Student: The target is an AraC family transcriptional regulator from Haliscomenobacter: MEHLFSLRQTQLEHKSGRPQTDPQLVFEHIKSYFAERLQEKITLDELCKHFNCDKFKLLRQFKQHTGLSPINYLISLRIEEAKKLMYSNLPLVQIALESGFYDQSHFSNYFLKFVGLTPQVYRKSCLK

The starting nanobody, numbered sequentially, is: EVQLVESGGGLVQAGGSLRLSCVASGISIRNSAMAWYRQPPGNERDWVATIGARGTAYADSVKGRFTVSRDNAKNTLYLQMNSLEPEDTATYYCWDAKNKIWGQGTLVTVSS

The predicted pose of the binder on its target:
Amino acid sequence: MEHLFSLRQTQLEHKSGRPQTDPQLVFEHIKSYFAERLQEKITLDELCKHFNCDKFKLLRQFKQHTGLSPINYLISLRIEEAKKLMYSNLPLVQIALESGFYDQSHFSNYFLKFVGLTPQVYRKSCLK
Amino acid sequence: EVQLVESGGGLVQAGGSLRLSCVASGISIRNSAMAWYRQPPGNERDWVATIGARGTAYADSVKGRFTVSRDNAKNTLYLQMNSLEPEDTATYYCWDAKNKIWGQGTLVTVSS
């Protein structure tokens, strides 16, 4: 059971000599959790239950640490996976589903938001 | 230990139906993007259908005739194939996109 931002855990680290509750290591655990579950629907509530943390503290502190909300960070990982899949001849709808998006429209909207190009333009212009 | 095993292939006349199964062992298919691909004789493997955690998609050539589904309790992916055409003749493969593994394939032959 891991506590993201517990001052008590920081105090236990100093007393025990164990740095295992370093807040940056906890953020790396959250990043790894997302990377292993790209295709899964993950809600903020599920994330907070898994990491035993307060929702609003997680949102604030994760954004301070990464520059993104937890869910937008997950979306960014899905976008990077989709970029890798675009080197294949797979249809964009297949890429969307394999990357963890609901459908092609959902994928295209987020891809445009995060990348600045539609998936079609990106594949034709930036990959070859 | 970790594998996908397809079954349900066989010989069928044009216009007929088949249901393919893909049983996963050693992994769970719950919340994974699972797909069907097919390899016609002498050709490359083509995408057929995908069921993700939240949606489904089909190749244009099978849309309206094929339905992908899954039973999480049985850890099994299905492909219902209706109105089969000779061009549907292929070895059909199950794909788990999360774990990056292929099944062994099941042959479907559609005679005219």

Tutor: Every binding verdict here comes from predicted structures, so structures and outcomes alike are computed rather than measured.

Student: Could glycine 52 to asparagine with arginine 54 to phenylalanine boost binding?

Tutor: Yes, predicted binding rises greatly, making this the running best. In CDR2, Gly52 has no consistent contact, whereas Asn52 hydrogen-bonds to the backbone of target Leu97 and Phe101. Phe54 keeps the arginine's packing against target Lys41 and Tyr102 and adds Phe101. Both plausibly help, but this candidate cannot separate them.

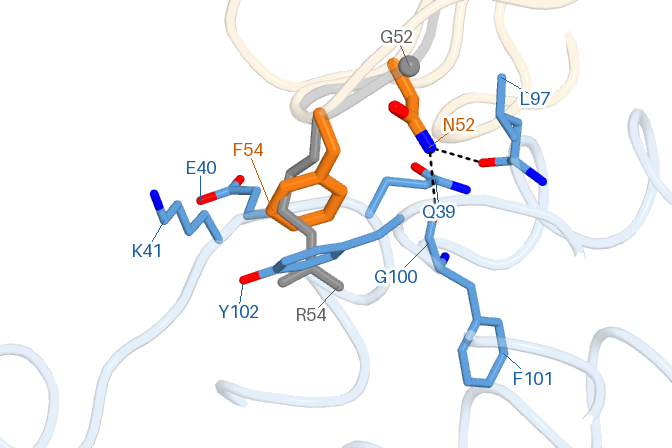
Glycine 52 to asparagine and arginine 54 to phenylalanine, old side chains gray and new orange, with target Lys41, Leu97, Phe101 and Tyr102 blue. The close-ups each come from a single predicted structure, whose polar contacts are dashed; the description keeps to bonds found in a majority of the models.

Student: Can serine 32 to leucine, alanine 33 to tryptophan, alanine 53 to proline and threonine 56 to glutamate out-bind the running best?

Tutor: No, the prediction falls far short, with no reliable pose. Ala33 in CDR1 nestles against target Gln39 and Glu98, where tryptophan may not fit. The other replaced residues only graze the target, though any could contribute.

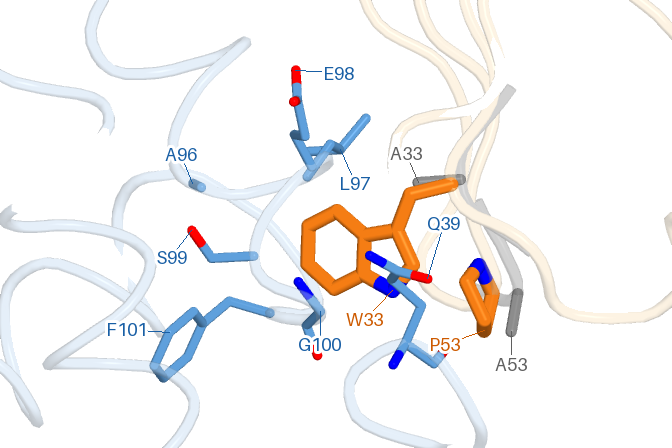
Alanine 33 to tryptophan and alanine 53 to proline, overlaid on the earlier pose near target Gln39 and Glu98.

Student: What is your verdict on asparagine 31 to tryptophan, serine 32 to threonine, alanine 33 to isoleucine and phenylalanine 54 to methionine?

Tutor: A large predicted hindrance. No trustworthy complex emerges. Added CDR1 bulk might crowd target Gln39 and Glu40, while methionine gives up the ring lying against target Phe101 and Tyr102.

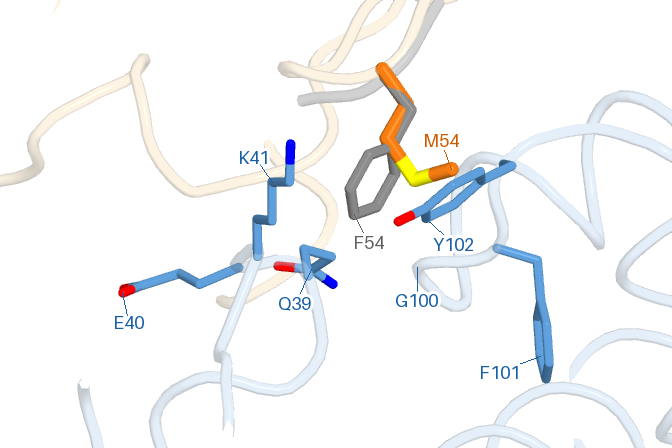
Phenylalanine 54 to methionine, overlaid on the earlier pose near target Lys41, Phe101 and Tyr102.

Student: Could threonine 50 to lysine with asparagine 52 to serine strengthen binding?

Tutor: No, predicted binding drops sharply, and the placement becomes uncertain. Thr50 hydrogen-bonds to target Gln94 and rests against Leu97. Lysine may be too long there, and serine too short for Asn52's backbone bonds.

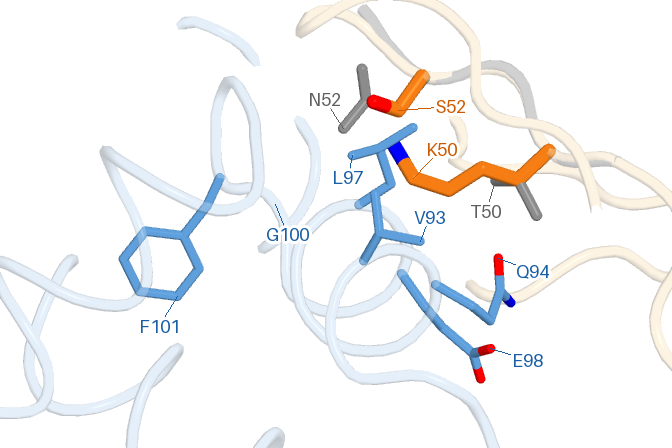
Threonine 50 to lysine and asparagine 52 to serine, overlaid on the earlier pose near target Gln94, Leu97 and Phe101.

Student: Can asparagine 31 to serine beat the running best?

Tutor: No, it ties in the prediction, so Asn31 stays. Both residues lean on target Glu40, suggesting the amide is dispensable.

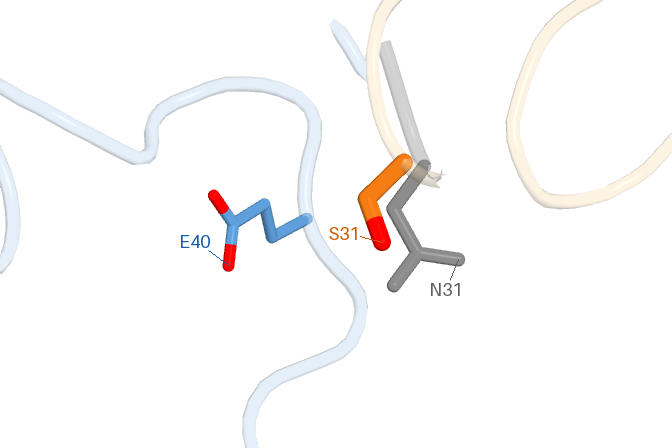
Asparagine 31 to serine beside target Glu40.

Student: Do threonine 50 to glutamine, threonine 56 to isoleucine, alanine 57 to tyrosine and lysine 98 to valine help or hinder?

Tutor: They hinder predicted binding greatly, leaving no dependable pose. Valine cannot keep the salt bridge from CDR3's Lys98 to target Glu40, and larger residues at 50 and 57 may crowd the target helix carrying Val93 and Gln94. No single cause is isolated.

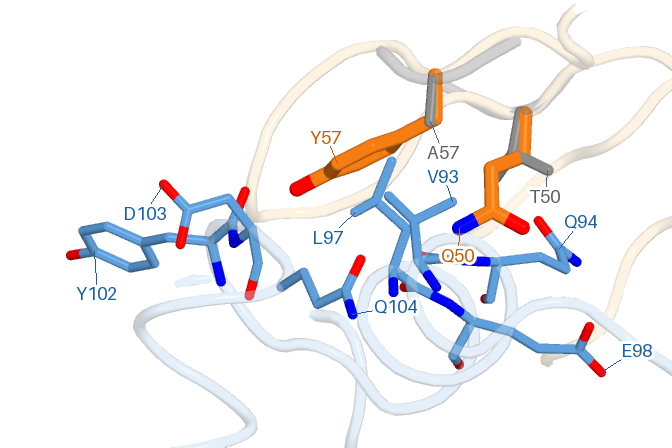
Alanine 57 to tyrosine and threonine 50 to glutamine, overlaid on the earlier pose near target Val93, Gln94 and Leu97.

Student: Could asparagine 31 to tyrosine with phenylalanine 54 to arginine improve binding?

Tutor: No, it likely reduces predicted binding. Tyr31 adds packing on target Arg37, and binder Lys98 bonds to target Glu36's backbone. Arg54 bonds to target Gly100's backbone, but loses Lys41 and Phe101 and approaches the target's Arg78. That meeting of positive charges may outweigh the gains.

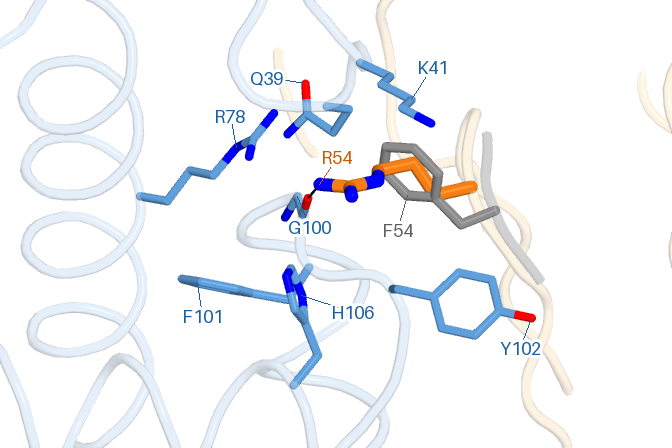
Phenylalanine 54 to arginine among target Lys41, Arg78, Gly100, Phe101 and Tyr102.

Student: Can serine 32 to phenylalanine, threonine 50 to serine, glycine 55 to serine and lysine 98 to arginine outdo the running best?

Tutor: No, it falls far behind in the prediction, without a credible pose. Serine lacks the methyl group Thr50 may use against target Leu97, and arginine may not reproduce Lys98's bonds to target Gln39 and Glu40. The culprit remains unclear.

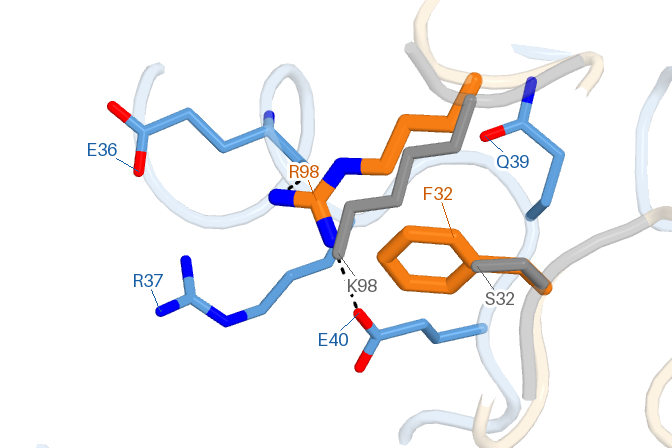
Lysine 98 to arginine and serine 32 to phenylalanine near target Gln39 and Glu40.

Student: How do you judge alanine 33 to serine with alanine 97 to histidine?

Tutor: A large predicted hindrance. His97 in CDR3 keeps the alanine's contact with target Glu98, reaches Leu85 and hydrogen-bonds to Glu81. However, Ser33 loses target Glu98, binder Trp47 and Thr50 lose their hydrogen bonds to target Gln94, and binder Tyr37 leaves target Leu90. New contacts can evidently come with losses elsewhere.

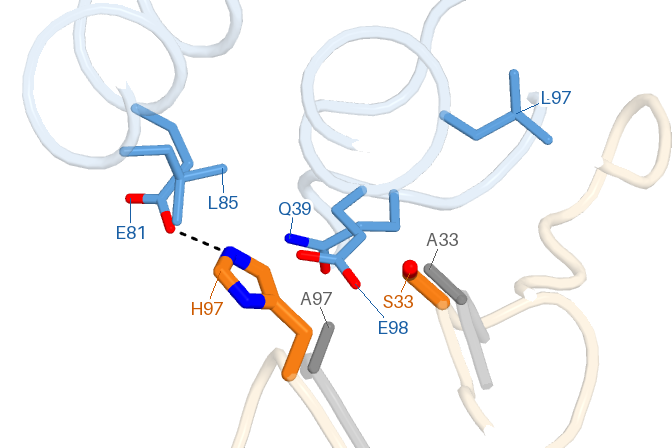
Alanine 97 to histidine and alanine 33 to serine near target Gln39, Glu81, Leu85 and Glu98.

Student: Could asparagine 31 to lysine boost binding?

Tutor: Yes, predicted binding improves, and this becomes the running best. Lys31 still packs against target Glu40, and binder Lys98 gains a hydrogen bond to target Glu36's backbone. A positive charge plausibly suits this acidic patch, although Lys31 shows no salt bridge.

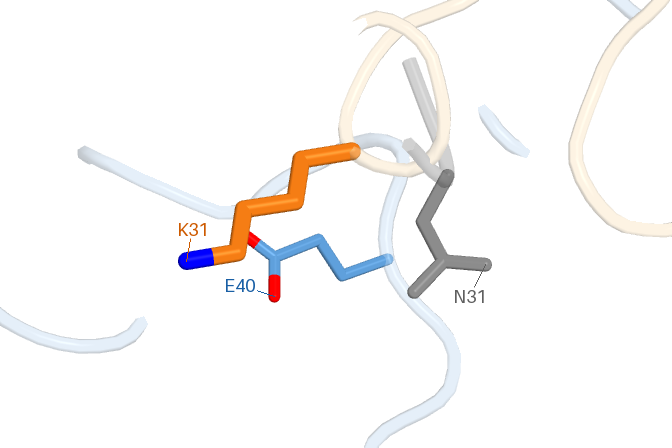
Asparagine 31 to lysine beside target Glu40.

Student: Can alanine 57 to leucine out-bind the running best?

Tutor: No, the prediction is far poorer, with no settled pose. Ala57 in CDR2 sits against target Val93. Leucine is also hydrophobic, so size is the probable problem, consistent with the earlier candidate containing Tyr57.

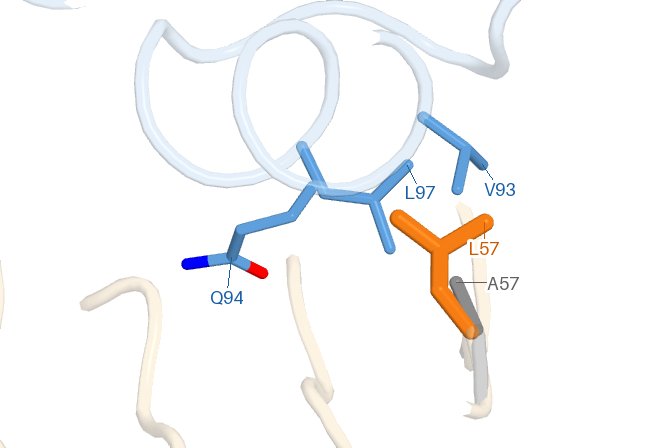
Alanine 57 to leucine, overlaid on the earlier pose near target Val93, Gln94 and Leu97.

Student: Is alanine 97 to arginine a help, a hindrance or neither?

Tutor: A predicted help, and it carries forward. Where alanine merely touches target Glu98, Arg97 forms a salt bridge and also packs against Leu85. Binder Thr50 switches its hydrogen bond from target Gln94 to Glu98, and binder Ser32 and Ala33 bond to target Gln39. Tyr37 and Trp47 suffer the same losses as in the histidine candidate, so those seem affordable given these gains.

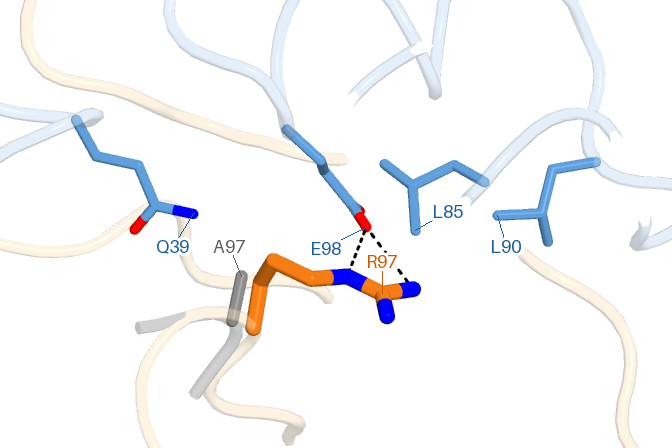
Alanine 97 to arginine near target Gln39, Leu85, Leu90 and Glu98.

Student: Could threonine 56 to serine tighten binding?

Tutor: No, predicted binding stays level, so Thr56 remains. Either residue only brushes target Leu97, so the methyl group probably contributes little.

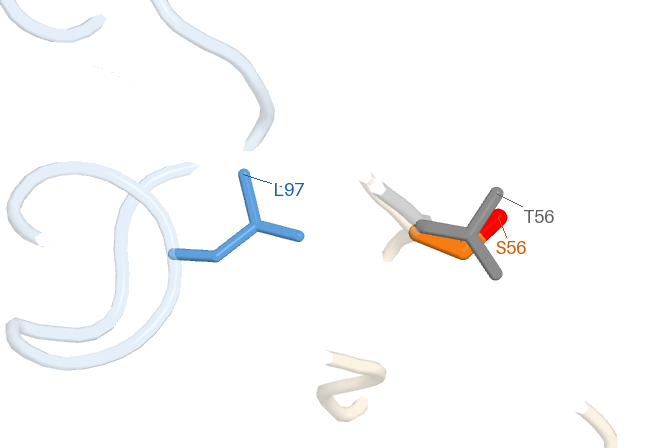
Threonine 56 to serine beside target Leu97.

Student: Can alanine 33 to lysine, asparagine 52 to methionine, threonine 56 to tryptophan and arginine 97 to phenylalanine surpass the running best?

Tutor: No, it falls far short in the prediction, and no convincing complex forms. Methionine cannot make Asn52's side-chain hydrogen bonds, phenylalanine cannot pair with target Glu98's charge, and lysine may overfill Ala33's space. Any could be responsible.

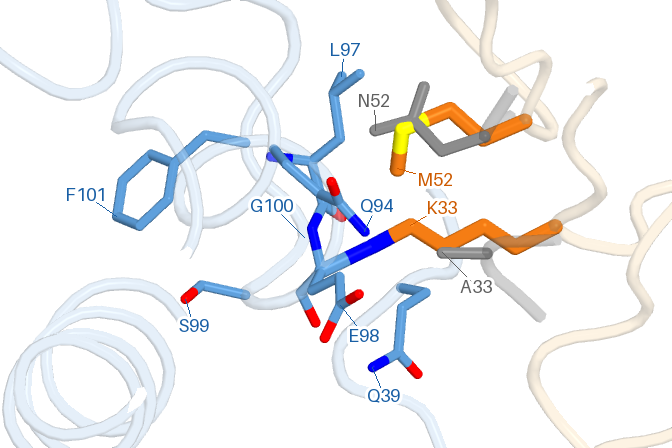
Asparagine 52 to methionine and alanine 33 to lysine near target Gln39, Leu97, Glu98 and Phe101.

Student: What is your verdict on serine 32 to arginine, alanine 53 to proline, glycine 55 to asparagine and threonine 56 to serine?

Tutor: A predicted help, giving a new running best. Gly55 only skims the target, whereas Asn55 hydrogen-bonds to target Tyr102's backbone. Arg32 trades serine's hydrogen bond to target Gln39 for packing, Pro53 touches target Lys41 more lightly than alanine, and Ser56 still grazes Leu97. Binder Ala57 loses a contact with target Leu97, and Lys98 its salt bridge to Glu40. The new backbone bond may explain the gain, but Asn55 is never tested alone.

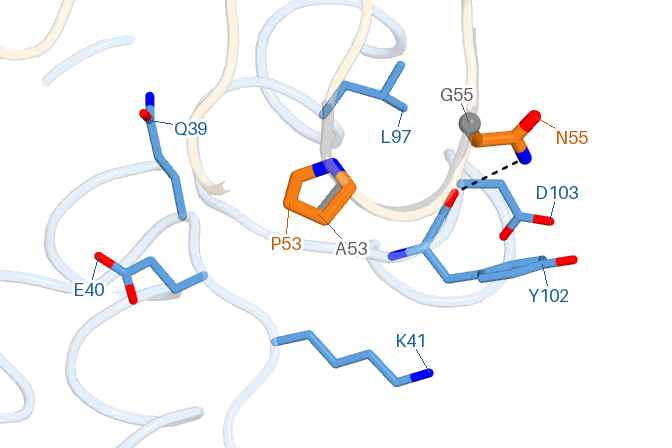
Glycine 55 to asparagine and alanine 53 to proline near target Gln39, Lys41 and Tyr102.

Student: Could serine 56 to tyrosine boost binding?

Tutor: No, predicted binding is about the same, so Ser56 stays. Tyrosine hardly meets target Leu97 either, suggesting this position lies at the rim. Binder Phe54 picks up target Gly100 without evident benefit.

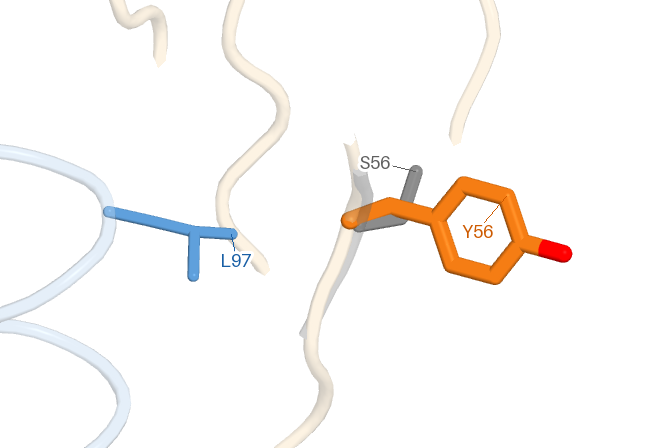
Serine 56 to tyrosine beside target Leu97.

Student: Can asparagine 52 to aspartate out-bind the running best?

Tutor: No, predicted binding falls steeply, and no reliable pose remains. Aspartate has a similar shape but lacks the amide's hydrogen-bond donor. Asn52 probably donates to the backbone carbonyls of target Leu97 and Phe101, where a negative charge would be unwelcome.

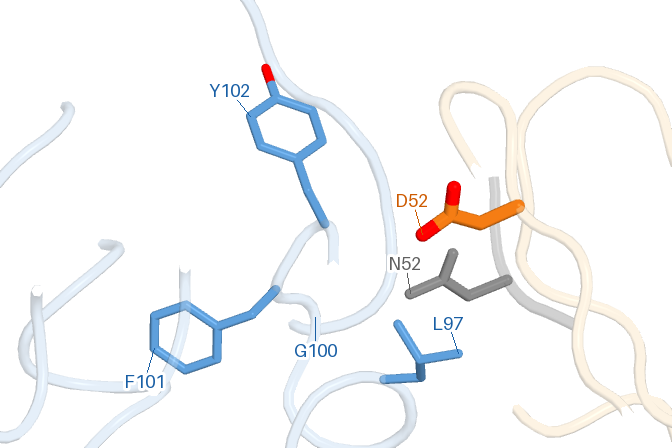
Asparagine 52 to aspartate near target Leu97, Gly100, Phe101 and Tyr102.

Student: Which design is best overall, and what does this target want?

Tutor: The best carries Lys31, Arg32, Asn52, Pro53, Phe54, Asn55, Ser56 and Arg97, and is predicted to bind far better than the start, with a confidently modelled interface: EVQLVESGGGLVQAGGSLRLSCVASGISIRKRAMAWYRQPPGNERDWVATINPFNSAYADSVKGRFTVSRDNAKNTLYLQMNSLEPEDTATYYCWDRKNKIWGQGTLVTVSS

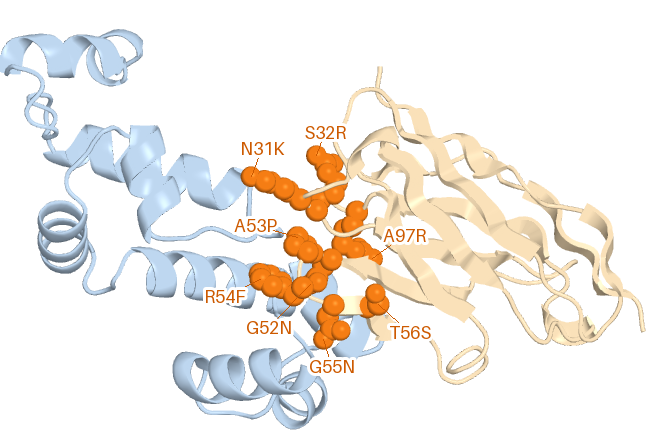
The final complex, target pale blue and binder pale orange, with side chains that differ from the start as orange spheres.

Tutor: The predictions favor asparagine at binder position 52, bonding to the backbone of target Leu97 and Phe101, and arginine at 97, pairing with target Glu98. They favor lysine at 31 beside target Glu40, and a small alanine at 57 against target Val93.

With less certainty, since these positions change only in combinations, they favor Phe54 against target Lys41 and Tyr102, Asn55 at Tyr102's backbone, and compact Ala33 and Thr50 beside target Glu98. The binder's framework Tyr37 and Trp47 hold the target around Gln94, and its Lys98 reaches target Glu36's backbone, while position 56 accepts serine, threonine or tyrosine.

The predictions argue against aspartate at 52 and bulk at 57, and more tentatively against enlarging 33 or 50, or placing a positive charge at 54 near the target's Arg78.